Side-chain swaps in a nanobody against an MpsC domain-containing protein

The target was the Na+-translocating membrane potential-generating system MpsC domain-containing protein from Pleurocapsales.

Target sequence: MNKKVIRTKEIENLLSQKIRDAYQDRLEHKLDKVSYKLFDHTLVVMLEGITTSPEKVLRNNDRIYLANQVREVIDNVMQSQIQEIIEEVFDIKVVDFLSDTTIDNNLTGAIAIFEFKPNSI

Starting nanobody, numbered sequentially along the chain: QVQLVESGGGLVQPGGSLRLSCAASRSFSPLQSDGWYRQAPGKERESVASHVTPNYTSYADSVKGRFTISRDNAKNTVYLQMNSLKPEDTAVYYCTTVDYRTGEDSWGQGTQVTVSS

Here is the predicted structure of the unmutated complex.
Amino acid sequence: MNKKVIRTKEIENLLSQKIRDAYQDRLEHKLDKVSYKLFDHTLVVMLEGITTSPEKVLRNNDRIYLANQVREVIDNVMQSQIQEIIEEVFDIKVVDFLSDTTIDNNLTGAIAIFEFKPNSI
Amino acid sequence: QVQLVESGGGLVQPGGSLRLSCAASRSFSPLQSDGWYRQAPGKERESVASHVTPNYTSYADSVKGRFTISRDNAKNTVYLQMNSLKPEDTAVYYCTTVDYRTGEDSWGQGTQVTVSS
């Protein structure tokens, strides 16, 4: 077993568990997959399987406008939760947070920019 | 590269205690892991304890409740307090870091811990 794989898995498992718990606690919803990529001072998080059962009911019954309003609220609430989780897990302030959802691909993407600490080399 | 120097290993009887120290050449980053691996003769290296992030630690099941990892950021030093030592804890212990941004790791030279009567 590769040492780097183990340590990469530890942080990925930690983030995934925290984010999955937030979706379960707030929405009673189970995500299919959580993945991440960290580079420089940027963390990208990808969430697959984000469409909730009530949203599916609305869309299947042609209540598209209402489903979109529900999605907007969900994204707004969960954006705050994900940002709080990232800041707590890493103990770093997030100075920029961007997220959006593509319903057709059942996917939410989030980008967190960590506060830059000067004077490194 | 971060340079890591371990100390504190030695020979101890079962039930005894040791404290390992790892001095780092640079400050620890919240975007990196630090911790301890060990390798017993004829076995693969295994994670013992780590700071996954500043707020989260991880321990191997075999050492939970007996080992405690800690860090002194002012001294750039990571410690491993090992209590209730057992013969199966006999191994070379390595201080390690992994930078989550690059995947680059750093390893100390290792310090021998031998638990024997």

All structures and binding effects described here were computed, and none was measured.

1. The first candidate carried Leu31→Phe/Gly103→Leu/Asp105→Ile. In CDR1, Leu31 lay against target Leu38, Phe90, Ile92 and Phe114; in CDR3, Gly103 made a backbone hydrogen bond to target Lys4, and Asp105 a salt bridge with target Lys3. Predicted binding was essentially unchanged, so the starting design remained the incumbent. Phe31 additionally reached target His41, but both polar links disappeared, and gains and losses may have cancelled.

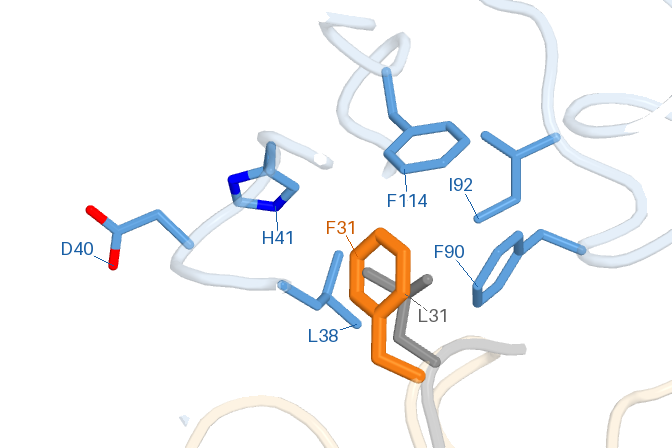
Leu31→Phe beside target Leu38, Phe90, Ile92 and Phe114, with the old side chain gray, the new one orange and target residues blue. Here and below, any dashes link polar atoms that lie close in one sampled model; only those that persist from model to model count as bonds in the text.

2. Next came Thr53→Asp/Tyr56→Phe/Tyr100→Phe. In CDR2, Thr53 hydrogen-bonded to the backbone of target Val89, and Tyr56 to target Lys18 and Glu88; CDR3's Tyr100 touched target Ile11 and Leu38. Judged against the incumbent, the predicted hold was far looser. No reliable binding geometry emerged. Removing Tyr56's hydroxyl or placing a charge beside target Val89 and Phe90 could each have been costly.

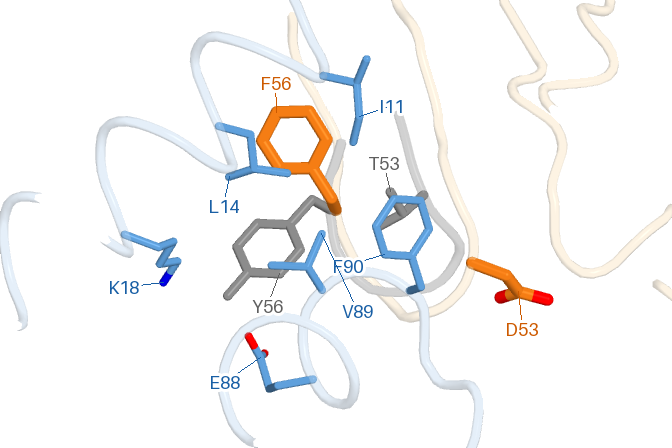
Tyr56→Phe/Thr53→Asp superimposed on the earlier pose, near target Lys18, Glu88, Val89 and Phe90.

3. Arg26→Gln/Gly35→Val/Arg101→Tyr altered two CDR1 residues that only grazed target Ile121 and Arg7, respectively, and a CDR3 arginine lying along target Leu38, Phe39 and Asp40. Predicted affinity fell sharply. The complex could not be modelled with confidence, leaving the cause open, though a branched valine may fit poorly in a glycine's place.

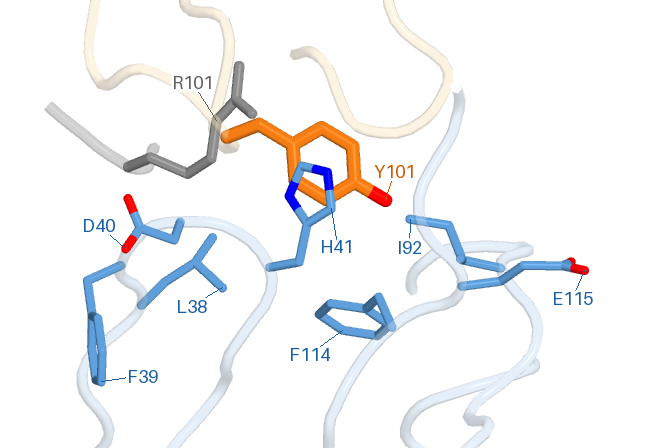
Arg101→Tyr overlaid on the earlier pose, near target Leu38, Phe39 and Asp40.

4. Tyr56→Arg/Arg101→Pro replaced the ring resting on target Leu14, Lys18, Glu88 and Val89, and the arginine beside target Leu38 to Asp40. The pair was predicted to be strongly unfavorable. Its placement on the target was uncertain. Arginine would bring positive charge close to target Lys18, while proline could have distorted CDR3.

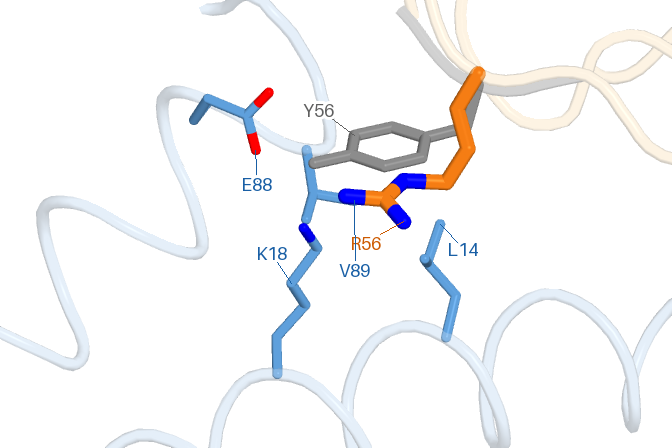
Tyr56→Arg set onto the earlier pose, among target Leu14, Lys18, Glu88 and Val89.

5. Tyr56→Arg/Gly103→Arg/Asp105→Trp changed the same tyrosine, along with the residues bonded to target Lys4 and Lys3. The prediction was a much worse binder, with no dependable pose. Besides losing the tyrosine, this candidate made CDR3 more positive opposite the target's basic N-terminal helix, which plausibly caused repulsion.

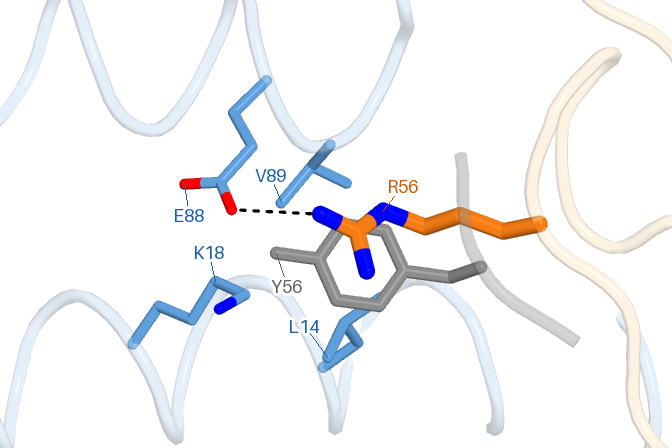
Tyr56→Arg with target Leu14, Lys18, Glu88 and Val89.

6. Leu31→Val/Ser33→Leu involved the leucine in the target's hydrophobic patch and a CDR1 serine that just brushed target Arg7. Relative to the incumbent, the modelled grip was looser. Leu33 packed against target Arg7 and Thr8, but Val31 no longer reached target Ile92 or Phe114, and Asp105 lost its salt bridge. Valine was probably too short to cover the patch.

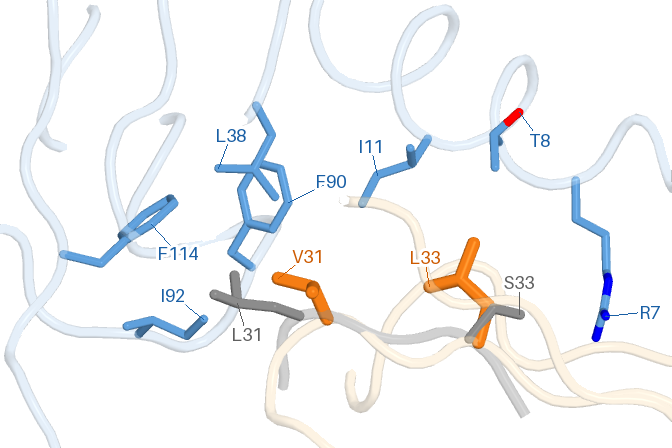
Leu31→Val/Ser33→Leu with target Arg7, Thr8, Leu38, Phe90, Ile92 and Phe114.

7. In Arg26→Lys/Ser33→Gly/Tyr100→Gly, the first two original residues had only marginal contact with the target, whereas Tyr100 leaned on its Ile11 and Leu38. Computed affinity dropped steeply, and no trustworthy complex was obtained. Deleting the ring would uncover hydrophobic surface, and the added glycines may have loosened both loops.

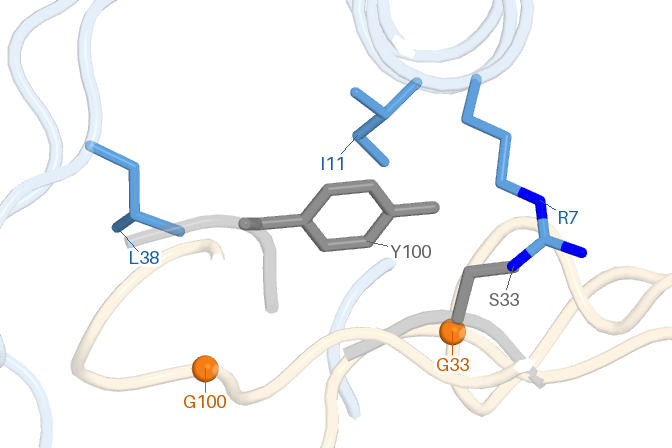
Tyr100→Gly/Ser33→Gly mapped onto the earlier pose, near target Arg7, Ile11 and Leu38.

8. Leu31→Phe/Gly103→His revisited the leucine on the hydrophobic patch and the glycine bonded to target Lys4. The effect on predicted binding was favorable, and this candidate became the incumbent. Phe31 kept the leucine's partners and added target His41, while His103 preserved the backbone bond, although Asp105's salt bridge was lost. The ring may have filled the patch better, but Phe31 had also appeared in the neutral first candidate, so neither swap could be credited alone.

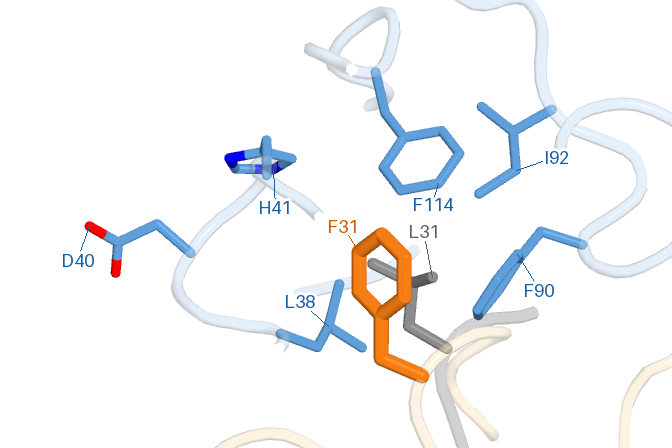
Leu31→Phe with target Leu38, His41, Phe90, Ile92 and Phe114.

9. Ser27→Thr/Phe31→Pro/Tyr100→Val changed a CDR1 serine without stable contacts, the newly installed phenylalanine, and the tyrosine now touching target Thr8 and Ile11. A far worse binder was predicted. The modelled arrangement was unreliable, but exchanging both rings for small side chains probably left too little hydrophobic contact.

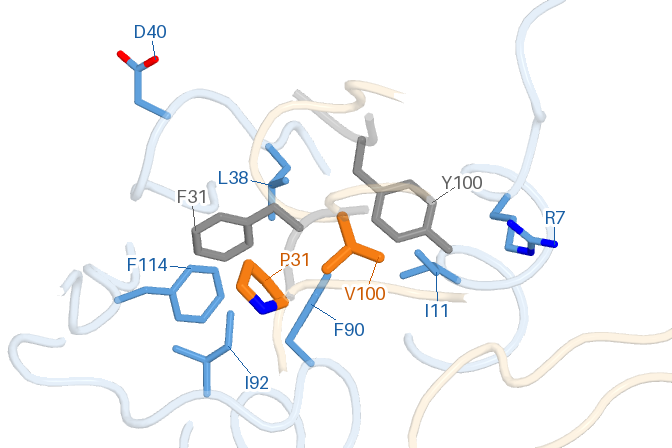
Phe31→Pro/Tyr100→Val near target Ile11, Leu38, Phe90, Ile92 and Phe114.

10. Before Ser33→Thr/Tyr56→Thr/Arg101→Leu, Ser33 hydrogen-bonded to target Arg7, Tyr56 bridged target Lys18 and Glu88, and Arg101 lay along target Leu38 to Asp40. The candidate's computed hold was weaker than the incumbent's. Leu101 retained the arginine's contacts, Thr33 shifted to target Ile11, and Thr56 kept only target Leu14. Hydrogen bonds from Ser50 and Ser58 to target Glu10 also vanished. Threonine's short reach at position 56 seemed the likeliest cause.

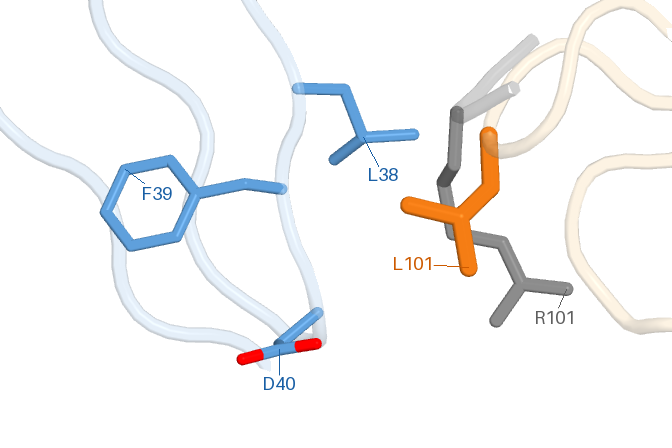
Arg101→Leu beside target Leu38, Phe39 and Asp40.

11. The single swap Ser33→Tyr replaced the serine that touched and hydrogen-bonded to target Arg7. Predicted affinity rose, and the swap was carried forward in a new incumbent. Tyr33 packed against target Arg7 and Glu10, and framework Tyr37 gained contact with target Lys3 and Arg7, although Ser50 and Ser58 lost their bonds to target Glu10. A broad ring lying across these long charged side chains apparently outweighed the lost hydrogen bonds.

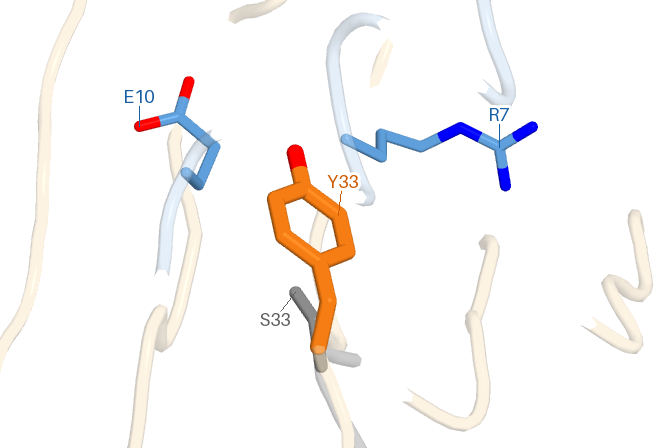
Ser33→Tyr with target Arg7 and Glu10.

12. Ser29→Tyr/Phe31→Ser/Asn55→Thr affected a CDR1 serine with no lasting contact, the ring on the hydrophobic patch, and a CDR2 asparagine bonded to the backbone of target Glu88. The combination was computed to be highly unfavorable and yielded no credible pose. A small polar serine would cover the patch poorly, and threonine might not reproduce the asparagine's bond.

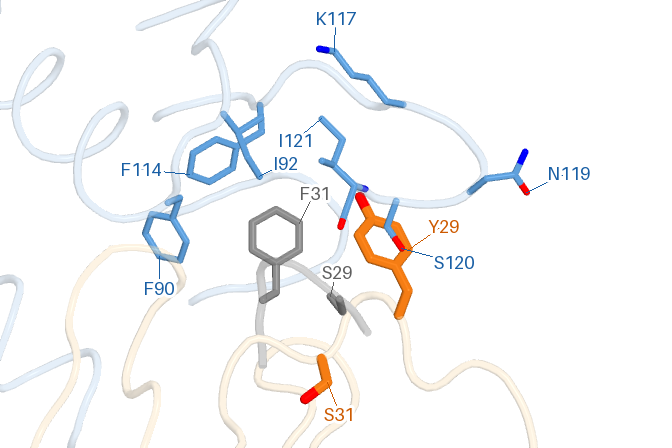
Phe31→Ser/Ser29→Tyr placed on the earlier pose, near target Phe90, Ile92, Phe114 and Ile121.

13. Tyr33→Glu/His103→Gly removed the ring on target Arg7 and Glu10 and the histidine, which now touched target Thr8. The result was a much worse predicted binder. Glu33 only skimmed target Glu10, Gly103 made no consistent contact, and Tyr37 lost its packing on target Lys3 and Arg7. Lost ring surface and repulsion between the glutamates offered a plausible explanation.

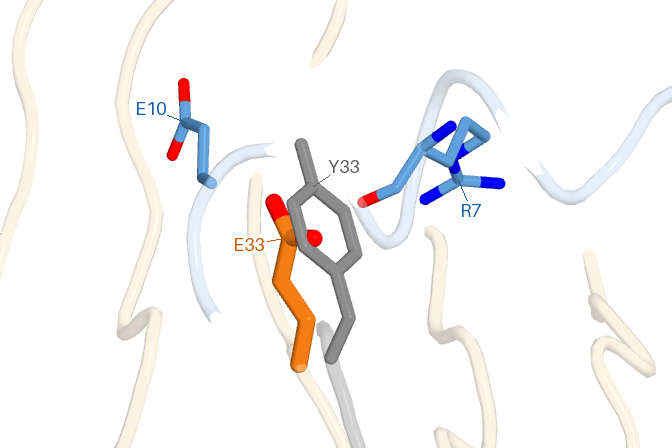
Tyr33→Glu with target Arg7 and Glu10.

14. Ser29→Tyr/Phe31→Leu/Ser106→Trp changed the non-contacting serine, the phenylalanine on target Leu38, Phe90, Ile92 and Phe114, and a CDR3 serine at the edge of target Arg7. Against the incumbent, the expected hold was far looser. Leu31 retained only target Phe90 and Phe114, and neither new ring found a substantial partner. Because leucine had covered the whole patch in the starting design, the bulky additions may have shifted the loops.

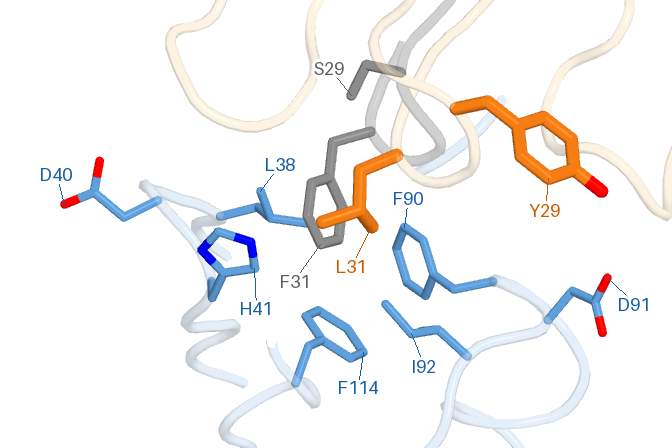
Phe31→Leu/Ser29→Tyr near target Leu38, Phe90, Asp91, Ile92 and Phe114.

15. Ser29→Thr/Gln32→Asp/Val98→Leu altered two CDR1 residues lacking persistent contacts and a CDR3 valine that touched target Arg7. Computed affinity increased, making this candidate the incumbent. Leu98 spanned target Lys4, Arg7 and Thr8, and Tyr33 gained a hydrogen bond to target Glu10 and contact with target Ile11. Leucine's longer reach was the most visible explanation, but Thr29 and Asp32, though still not engaging the target, could have helped indirectly.

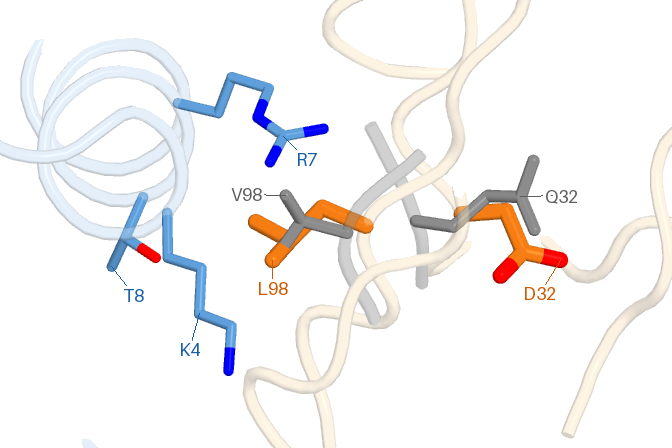
Val98→Leu/Gln32→Asp with target Lys4, Arg7 and Thr8.

16. Asp105→Glu lengthened an acid that now lay against target Lys4 and Arg7 and formed a salt bridge with the latter. The swap was unfavorable for predicted binding, and the incumbent stood. Glu105 kept the bridge but no longer packed on target Arg7, and Tyr33 lost its contacts with target Glu10 and Ile11. With charge unchanged, the extra methylene probably disturbed the fit along the helix.

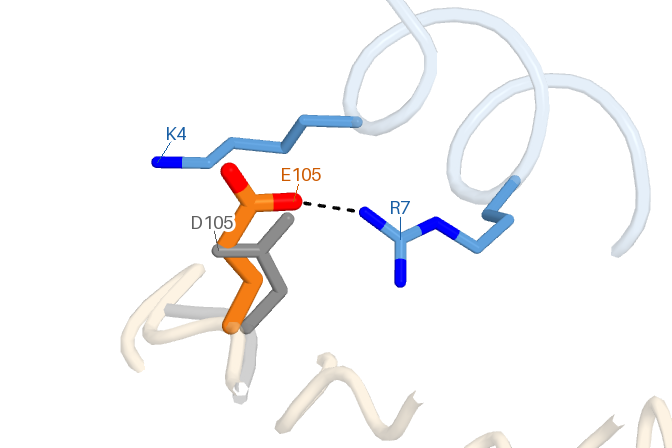
Asp105→Glu with target Lys4 and Arg7.

The best design overall was candidate 15, which had accumulated Ser29→Thr/Leu31→Phe/Gln32→Asp/Ser33→Tyr/Val98→Leu/Gly103→His. Its interface was modelled with confidence, and it was predicted to bind far better than the starting nanobody.

Final sequence: QVQLVESGGGLVQPGGSLRLSCAASRSFTPFDYDGWYRQAPGKERESVASHVTPNYTSYADSVKGRFTISRDNAKNTVYLQMNSLKPEDTAVYYCTTLDYRTHEDSWGQGTQVTVSS

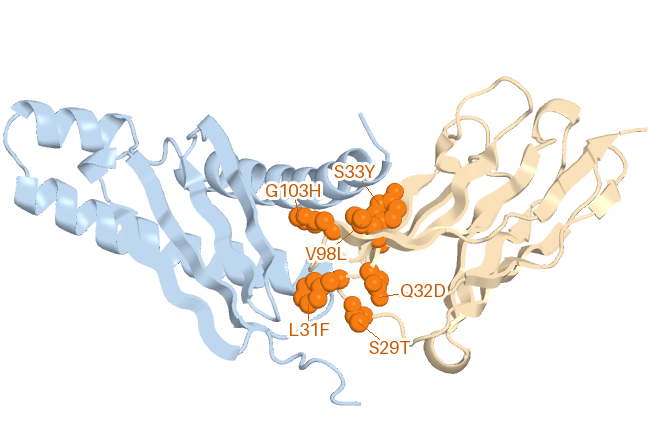
The whole final complex, with the target pale blue, the binder pale orange and side chains differing from the start as orange spheres.

The predictions favored close coverage of the target's N-terminal helix around Arg7. On the binder, this meant tyrosine at position 33 across target Arg7, Glu10 and Ile11, leucine at 98, and a short acid at 105 paired with target Arg7. The hydrophobic patch of target Leu38, Phe90, Ile92 and Phe114 appeared to need a large nonpolar residue at binder position 31, with phenylalanine in the best design. Binder Tyr56 supplied both a ring and a hydroxyl between target Lys18 and Glu88, Thr53 and Asn55 bonded to the neighboring target backbone, and Tyr100 linked the helix to the patch.

The predictions disfavored candidates with small residues at binder position 31, any tested replacement of Tyr56 or Tyr100, glutamate at 33 or 105, added positive charge facing the basic helix, or bulky rings at the non-contacting margins. Only Ser33→Tyr and Asp105→Glu were tested alone, so the other preferences remained inferences from combined swaps.